# Antibody Fv design against a DUF2958 protein

The starting design is an antibody Fv that sits across the strands and neighbouring loops of a bacterial DUF2958 domain-containing protein. Every structure and binding effect described here, however plausible, is a computed prediction and has not been measured.

Target: MKLMTKELEKRFAEVGDQSQSSNPLIIAKFFAPSHSATWYATELDVENSICFGYVTGLAFDEWGTFSITELESLQLPFGLHVERDRFFKEIRFKELIKEQDIDLEHY

Starting design: VH: EVQLVESGGGLVQPGGSLRLSCAASGFTFSDYAMTWVRQAPGKGLEWVSVIWTAGLTTYADSVKGRFTISRHNSKNTLFLQMNSLRAEDTAVYYCARRDSRTGLDVWGQGTTVTVSS VL: DIQMTQSPSSLSASVGDRVTITCRASQSIRNFLNWYQQKPGKAPKLLIFAASKLQTGAPSRFSGSGSGTDFTLTISSLQPEDFATYYCQQKFSFSAWTFGQGTKLEIK

Structure prediction before any mutation:
């Protein structure tokens, strides 16, 4: 599945660099079907197809970069692939943490 | 005490195969992503592969398609299956625990793989 | 992949010297930079994480600084046991936590 769209690229460009924010805007969500792994993207390097964001459900939650090309290539059980949440609405990171009932002691 | 112990290294011919093991103890193995890192003789450290608790895996381009990382959570064991071995795969192979807050915070002693005719 | 370049490749210093080793990333990695120490014949050991935070058990004479692309490891007063190779590592990537080529520290 193609995870990036021209609309998303435009939106990431509009929001721009969020490295100085303690509460960045999450613009896109990618997830592994039938699995808890989720990639929340706040920034995109369009030239290299690399996002910066927050990753949950793999092990402990963590910030970092992830390659869109790599995510598209992951082969999950039963022939599944990483998908883009087409109904995802942009949300600030701190609001996401409240909605996901995530332990804030680690932030 | 948290401990990782690698085994399974040895001498193998080019094109051959070898399976490395890493025995973990002193922590809840199933909570952590696990990593293989290698070091060729006289060279620096090179990331090889990572496996998360959910079973997702990623690989360095130099080994993709030839190496397979796996884990048995109930036996606290990490594996690296190495196929189609080449001379440039000659290295000490370390397993390491991936701590999301800090980094590679626990390392094994390494096991030596030599690929030679 | 994010490339990490260390400088110098090697250096000689005397016990008691202040030693500085640098690391440069090919793109901004914010503060997601670790330092490891590796003594001959041993596995690497984590010294510094998040660019400047000292790992539990690491000596206080080690400190780290920097953000973005340029980072520094400092040993305030070199001890005989600090004779080792030092590696930086970016932790900014999702999975490919690449290392610098290493800096070998030798005693004069």
């Amino acid at each position: 599945m193609k995870l990036m769209t021209k609309e998303l690229e435009k939106r990431f460009a509009e929001v721009g660099d969020q490295s100085q924010s303690s509460n960045p805007l999450i613009i896109a969500k990618f997830f592994a079907p039938s699995h808890s792994a989720t990639w929340y993207a706040t920034e995109l390097d369009v030239e290299n197809s690399i996002c910066f964001g927050y990753v949950t459900g793999l092990a402990f939650d963590e910030w970092g970069t992830f390659s869109i090309t790599e995510l598209e290539s992951l082969q999950l059980p039963f022939g599944l692939h990483v998908e883009r949440d087409r109904f995802f609405k942009e949300i600030r990171f701190k609001e996401l943490i409240k909605e996901q009932d995530i332990d804030l002691e680690h932030y | 005490e948290v401990q990782l112990v690698e085994s399974g290294g040895g001498l193998v011919q080019p094109g051959g195969s070898l399976r490395l093991s890493c025995a973990a103890s002193g922590f809840t193995f199933s909570d952590y992503a696990m990593t293989w890192v290698r070091q060729a003789p006289g060279k620096g450290l090179e990331w090889v592969s990572v496996i998360w608790t959910a079973g997702l895996t990623t690989y360095a381009d130099s080994v993709k398609g030839r190496f397979t990382i796996s884990r048995h959570n109930s036996k606290n064991t990490l594996f690296l299956q190495m196929n189609s071995l080449r001379a440039e795969d000659t290295a000490v192979y370390y397993c390491a625990r991936r701590d999301s807050r800090t980094g590679l915070d626990v390392w094994g002693q390494g096991t030596t793989v030599t690929v030679s005719s | 992949d994010i490339q990490m370049t260390q400088s110098p490749s090697s250096l000689s210093a005397s016990v008691g010297d202040r030693v500085t080793i640098t690391c440069r990333a090919s793109q901004s990695i914010r503060n997601f930079l670790n330092w490891y120490q590796q003594k001959p014949g041993k596995a690497p050991k984590l010294l510094i994480f998040a660019a400047s935070k000292l790992q539990t058990g690491a000596p206080s004479r080690f400190s780290g600084s920097g953000s973005g692309t340029d980072f520094t490891l400092t040993i305030s007063s070199l001890q005989p046991e600090d004779f080792a190779t030092y590696y930086c590592q970016q932790k900014f990537s999702f999975s490919a936590w690449t290392f610098g080529q290493g800096t070998k520290l030798e005693i004069k």

Numbering is sequential within each chain. VL F92 and F94, in CDR-L3, form backbone hydrogen bonds with target T65, and VL F94 rests against target V55, L58 and F66. In CDR-L1, VL R30 forms a salt bridge with target E43, while VL F32 meets target F52 and W63. VH Y32 touches target F60, CDR-H2 covers target H35, W39 and L58, and VH R98 in CDR-H3 pairs with target E62.

Each mutant is built on the running best and compared with it. Its swaps carry forward only if it ranks higher.

## VL F94G

The VL F94G mutant ranks far lower than the starting design, and the model cannot place it reliably. Glycine removes the ring that lies against target V55, L58 and F66. It probably also loosens the backbone that pairs with target T65.

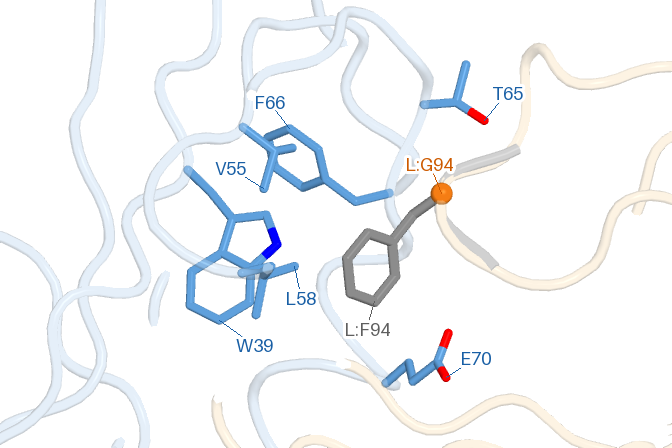
VL F94G laid onto the earlier pose, with the old side chain gray, the new residue orange and target residues, including V55, L58, T65 and F66, blue. In every panel, a dashed line is a polar contact in that particular model; a bond that most other predictions lack is treated as absent in the text.

## VH W52V and R98H

Together, VH W52V and R98H increase predicted affinity, making this mutant the running best. The valine keeps the tryptophan's contact with target L58 and adds target F60. The histidine trades a salt bridge to target E62 for a hydrogen bond and also meets F60.

The pose shifts, bringing VH A33 and VL F94 onto target F60 as VH Y32 leaves it, and VH T53 loses its hydrogen bond to target L58. Better enclosure of the F60 ring may explain the gain, though neither swap can be credited alone.

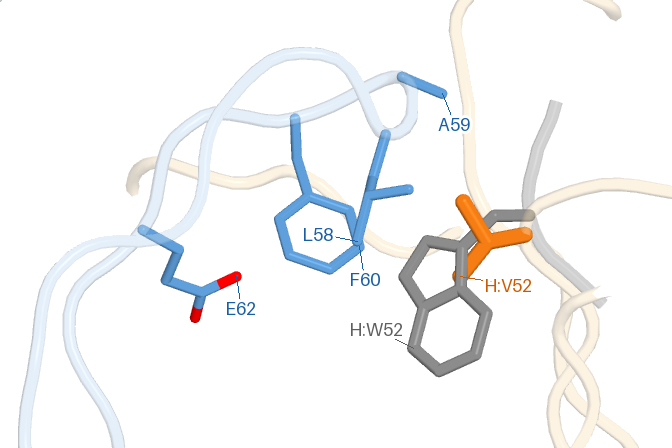
VH W52V beside target L58, A59, F60 and E62.

## VL F32V and S95R

With VL F32V and S95R, the design is far less likely to bind, by the model. No dependable pose emerges. Valine removes the ring lying against target F52 and W63, and a long arginine replaces a serine that hydrogen-bonds to target E70. Either swap could be responsible.

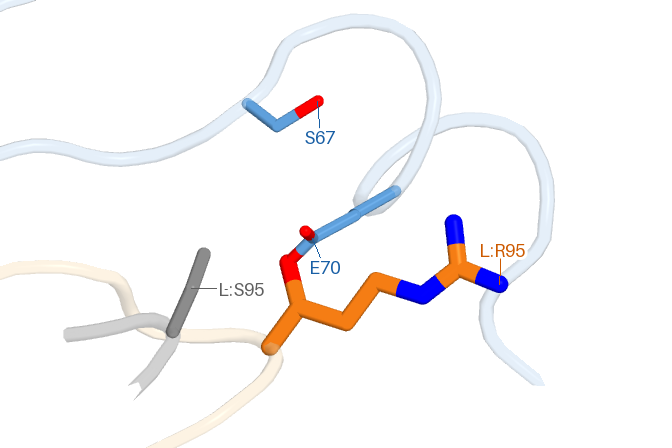
VL S95R near target S67 and E70.

## VL F94L

VL F94L ranks higher and joins the running best. Leucine keeps the backbone bond to target T65 and most of the ring's packing, including target V55, F60 and G64. VH H98 and S100 gain contacts with target E62 and D61 respectively, while VH V52 leaves target L58 and VL S95 loses its bond to target E70. Given the glycine result, this site seems to need a hydrophobic side chain, with leucine the easier fit.

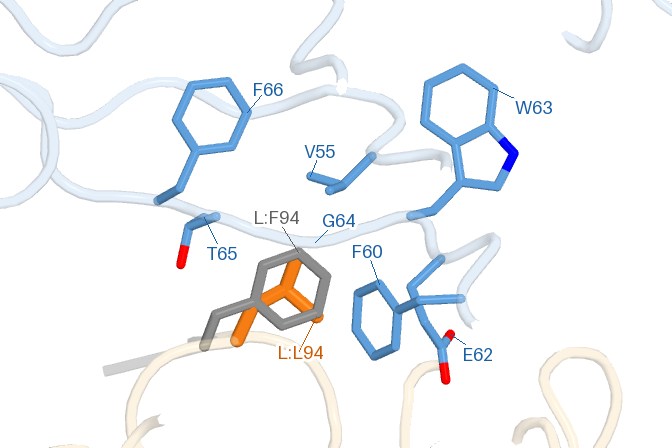
VL F94L among target V55, F60 and E62 through F66.

## VH T53L

Predicted affinity decreases with VH T53L. The CDR-H2 threonine only grazes target H35, whereas leucine reaches target L58. Although VH V52 and S100 also gain contacts, VH L56 loses target H35, VH H98 stops packing against target E62, and VL L94 leaves target F60. The extra bulk may disturb more useful packing than it supplies.

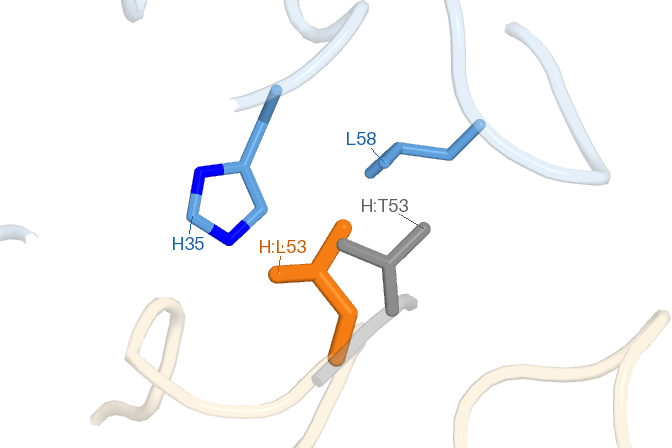
VH T53L with target H35 and L58.

## VL F92W

The VL F92W mutant is expected to be a weaker binder. Both rings lie against target F52 and T65, with the same backbone hydrogen bonds. VH H98 loses its packing against target E62, but the local contacts do not explain the decline.

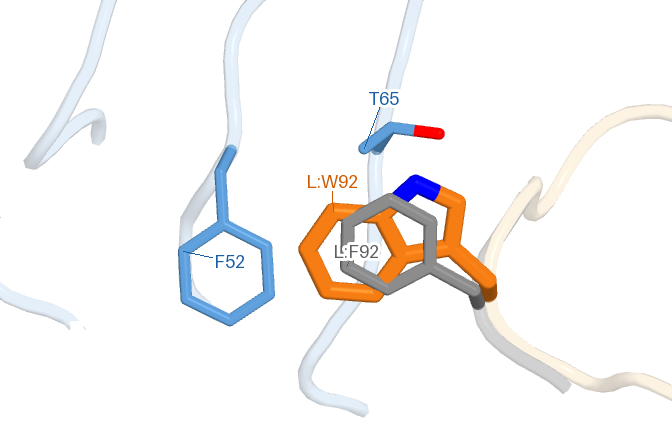
VL F92W against target F52 and T65.

## VH Y32Q

VH Y32Q ranks lower. In this CDR-H1 position, tyrosine and glutamine alike only brush target A59. Elsewhere, VH A54 replaces VH L56 against target H35, VH S100 loses packing with target D61, and VL L94 leaves target F60, so the cost may be indirect.

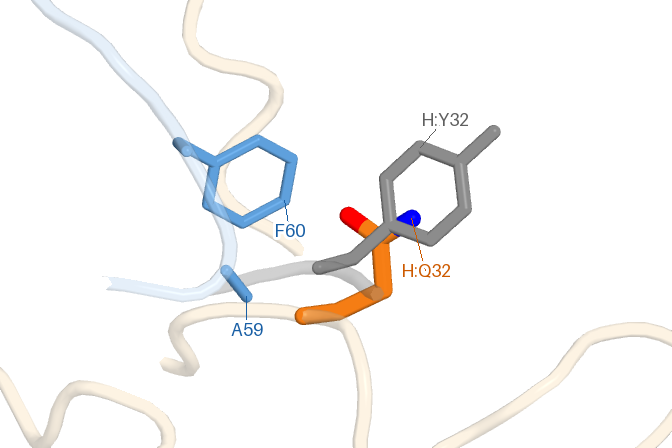
VH Y32Q near target A59 and F60.

## VH D99S

With VH D99S, predicted affinity increases, and the swap is carried forward. Neither side chain makes more than glancing contact with target E62. However, nearby VH R101 now lies against target D61 and bonds through its backbone to target E62. Removing a negative charge plausibly lets CDR-H3 settle onto this acidic patch.

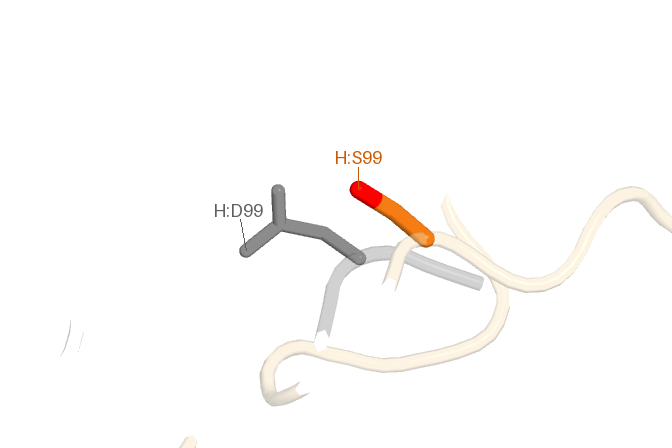
VH D99S, with no target residue close enough to be drawn.

## VL R30S and L94F

The mutant combining VL R30S and L94F ranks far lower, and its placement is uncertain. Serine cannot reproduce the arginine's salt bridge to target E43 or easily match its packing against target S19 and F52. Phenylalanine at VL 94 allows a defined pose in earlier designs, so R30S is the likelier cause, although it is not isolated.

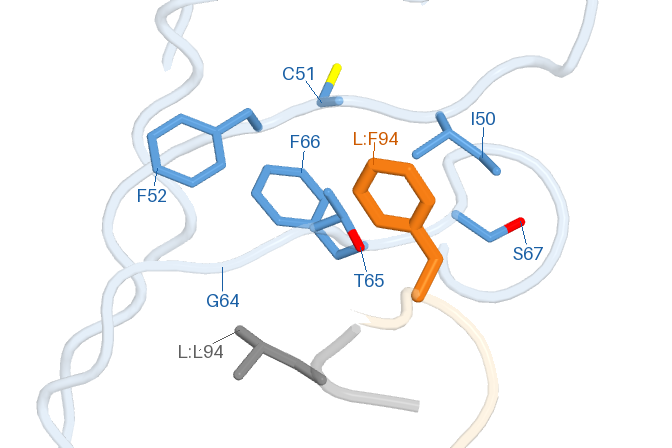
VL L94F laid onto the earlier pose, near target F52, G64, T65 and F66.

## VL L94F and S95T

Pairing VL L94F with S95T decreases predicted affinity. Phenylalanine keeps the leucine's contacts and adds target F60, W63 and F66, while threonine, like serine, scarcely reaches target E70. Broader contact evidently does not guarantee a better design, though the pair leaves each swap's share unclear.

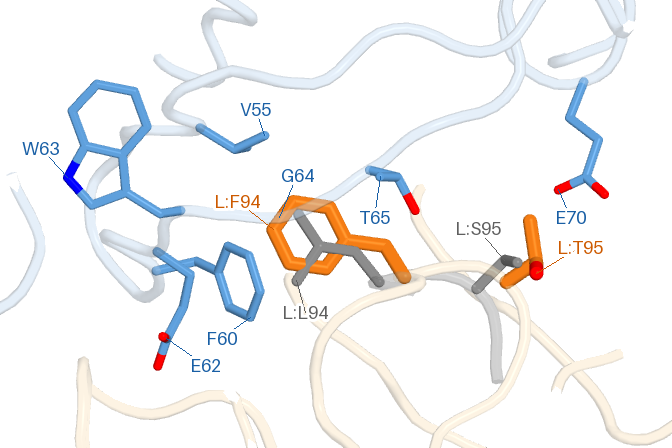
VL L94F and S95T with target V55, F60, W63, T65 and E70.

## VH R101K

VH R101K leaves predicted affinity about the same, so arginine stays. Lysine keeps the contact with target D61 and the backbone bond to target E62. It gives up hydrogen bonds to target Y54 and D103 and meets target H106 and Y107 instead. Either long, positive side chain appears to suit this acidic neighbourhood.

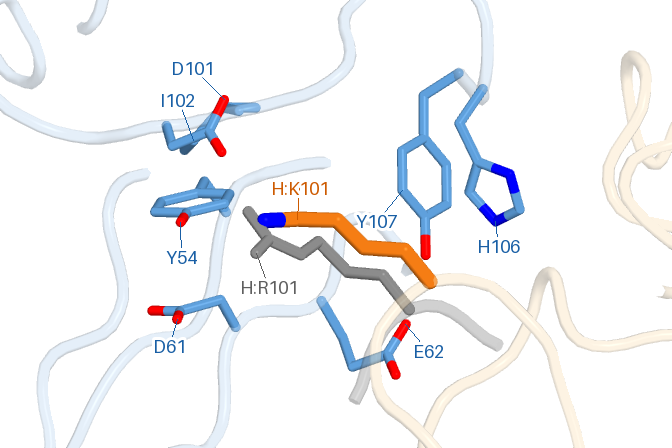
VH R101K among target Y54, D61, E62, H106 and Y107.

## VH S100D

The VH S100D mutant ranks about level with the running best and is not kept. Aspartate preserves the serine's hydrogen bond to the backbone of target D61 and adds packing against target F60 and D61. Repulsion from target D61 and E62 may cancel that benefit.

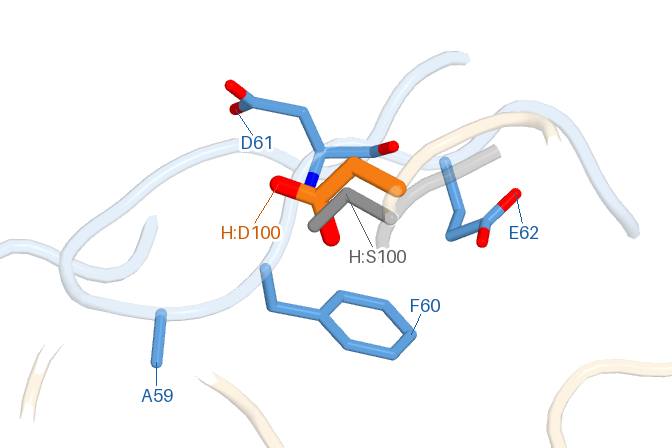
VH S100D beside target A59, F60, D61 and E62.

## VL S95T

On its own, VL S95T makes the design less likely to bind, by the model. Both residues merely skim target E70, so the contacts offer no explanation. The result does mean that the earlier decline with L94F and S95T cannot be pinned on phenylalanine alone.

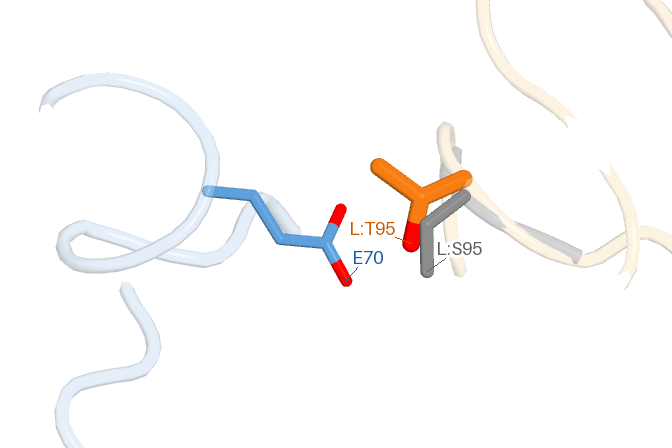
VL S95T near target E70.

## VH S100K and VL R30S

Predicted affinity decreases sharply with VH S100K and VL R30S, and the model finds no convincing pose. Lysine might seem suited to target D61, but it replaces a serine bonded to that residue's backbone, and the VL salt bridge to target E43 disappears too. Both mutants carrying R30S fare very poorly, which leaves the lysine's own effect unknown.

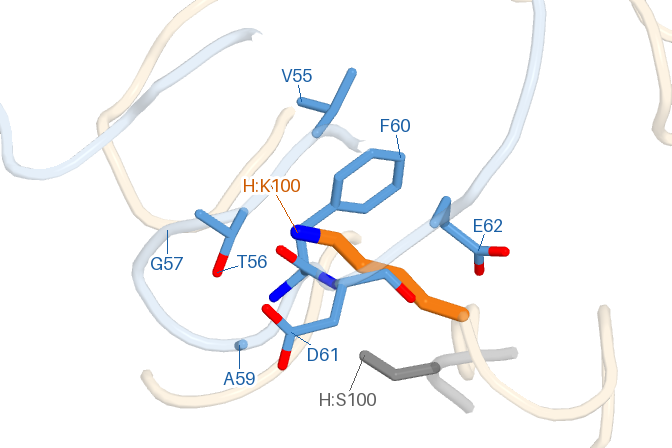
VH S100K laid onto the earlier pose, near target A59, F60, D61 and E62.

## VH R101D

VH R101D is expected to give a weaker binder. The backbone bond to target E62 survives, but the contacts with target Y54, D61 and D103 go, and a negative charge now sits beside target E62. CDR-H2 gains packing against target L58, apparently too little to compensate. With lysine tolerated, this points to a preference for positive charge and reach.

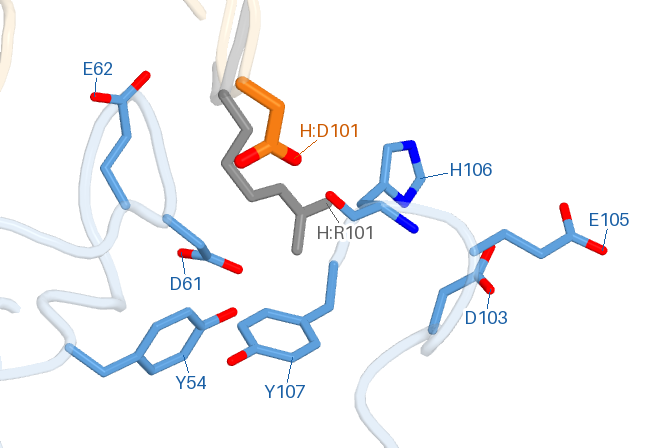
VH R101D among target Y54, D61, E62 and D103.

## VL R30V

The VL R30V mutant ranks far lower and cannot be placed with confidence. Here, replacing the arginine is enough by itself. Valine is hydrophobic, but it has no charge for target E43 and probably too little length to cover target S19 and F52.

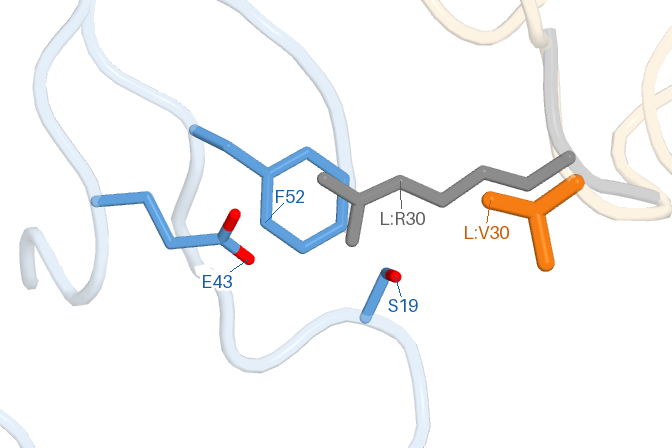
VL R30V laid onto the earlier pose, with target S19, E43 and F52.

## VH S100E and VL F32Y

A much weaker binder is expected from VH S100E with VL F32Y. Glutamate loses the serine's bond to the backbone of target D61 and presses a like charge against that residue. Tyrosine retains the packing against target F52 and W63, though its hydroxyl could be costly to bury. The tolerated aspartate at VH 100 keeps the hydrogen bond, so that loss may matter, but neither swap is tested alone.

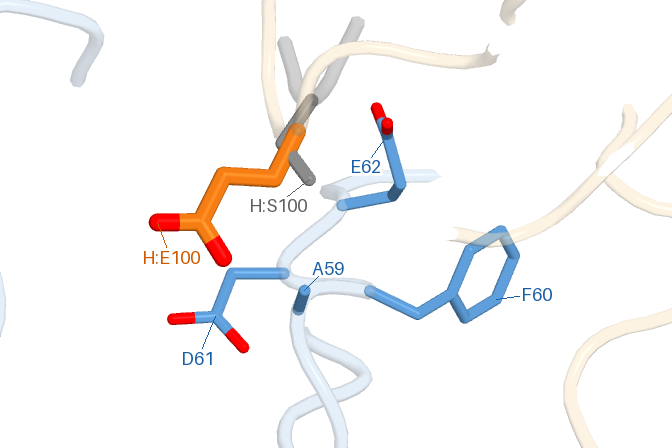
VH S100E beside target A59, F60, D61 and E62.

## VL R30N

VL R30N is far less likely to bind, by the model, and its pose is unresolved. Asparagine is polar but short and neutral. Like valine, it probably cannot replace the arginine's combination of a salt bridge to target E43 and packing against target S19 and F52.

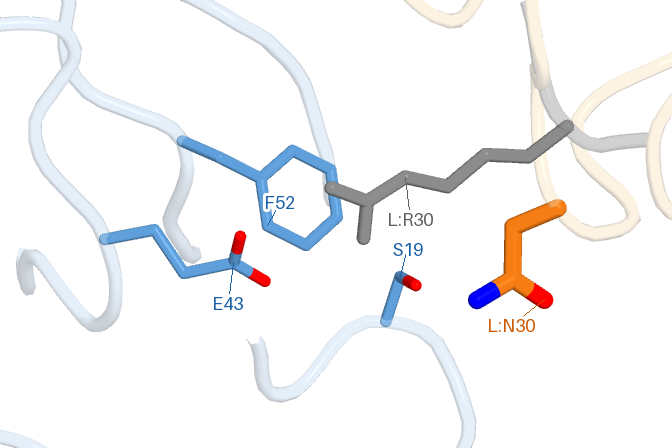
VL R30N with target S19, E43 and F52.

## The final design: VH W52V, R98H and D99S with VL F94L

The overall best carries VH W52V, R98H and D99S with VL F94L. It ranks far higher than the start, and its interface is predicted with confidence.

Final design: VH: EVQLVESGGGLVQPGGSLRLSCAASGFTFSDYAMTWVRQAPGKGLEWVSVIVTAGLTTYADSVKGRFTISRHNSKNTLFLQMNSLRAEDTAVYYCARHSSRTGLDVWGQGTTVTVSS VL: DIQMTQSPSSLSASVGDRVTITCRASQSIRNFLNWYQQKPGKAPKLLIFAASKLQTGAPSRFSGSGSGTDFTLTISSLQPEDFATYYCQQKFSLSAWTFGQGTKLEIK

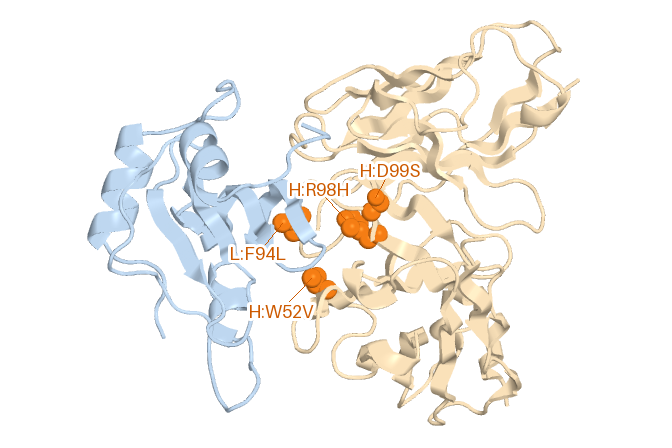
The whole final complex, with the target pale blue, the binder pale orange and the side chains that differ from the start as orange spheres.

## What this target wants

On the VL side, the predictions favor arginine at 30 for target E43, and phenylalanines at 32 and 92 around target F52. VL 92 and 94 pair with the backbone of target T65, and leucine is the preferred hydrophobic side chain among those tried at 94.

Around target F60, they favor packing from VH V52, VH H98 and VL W97. The acidic target D61 and E62 are met by VL K91, VH H98, a small hydrogen-bonding residue at VH 100, and arginine or lysine at VH 101.

The predictions argue against aspartate at VH 99 or 101, glutamine at VH 32, and the larger side chains tried at VH 53, VL 92 and VL 95. Among single swaps, they most strongly disfavor glycine at VL 94 and the replacement of VL R30.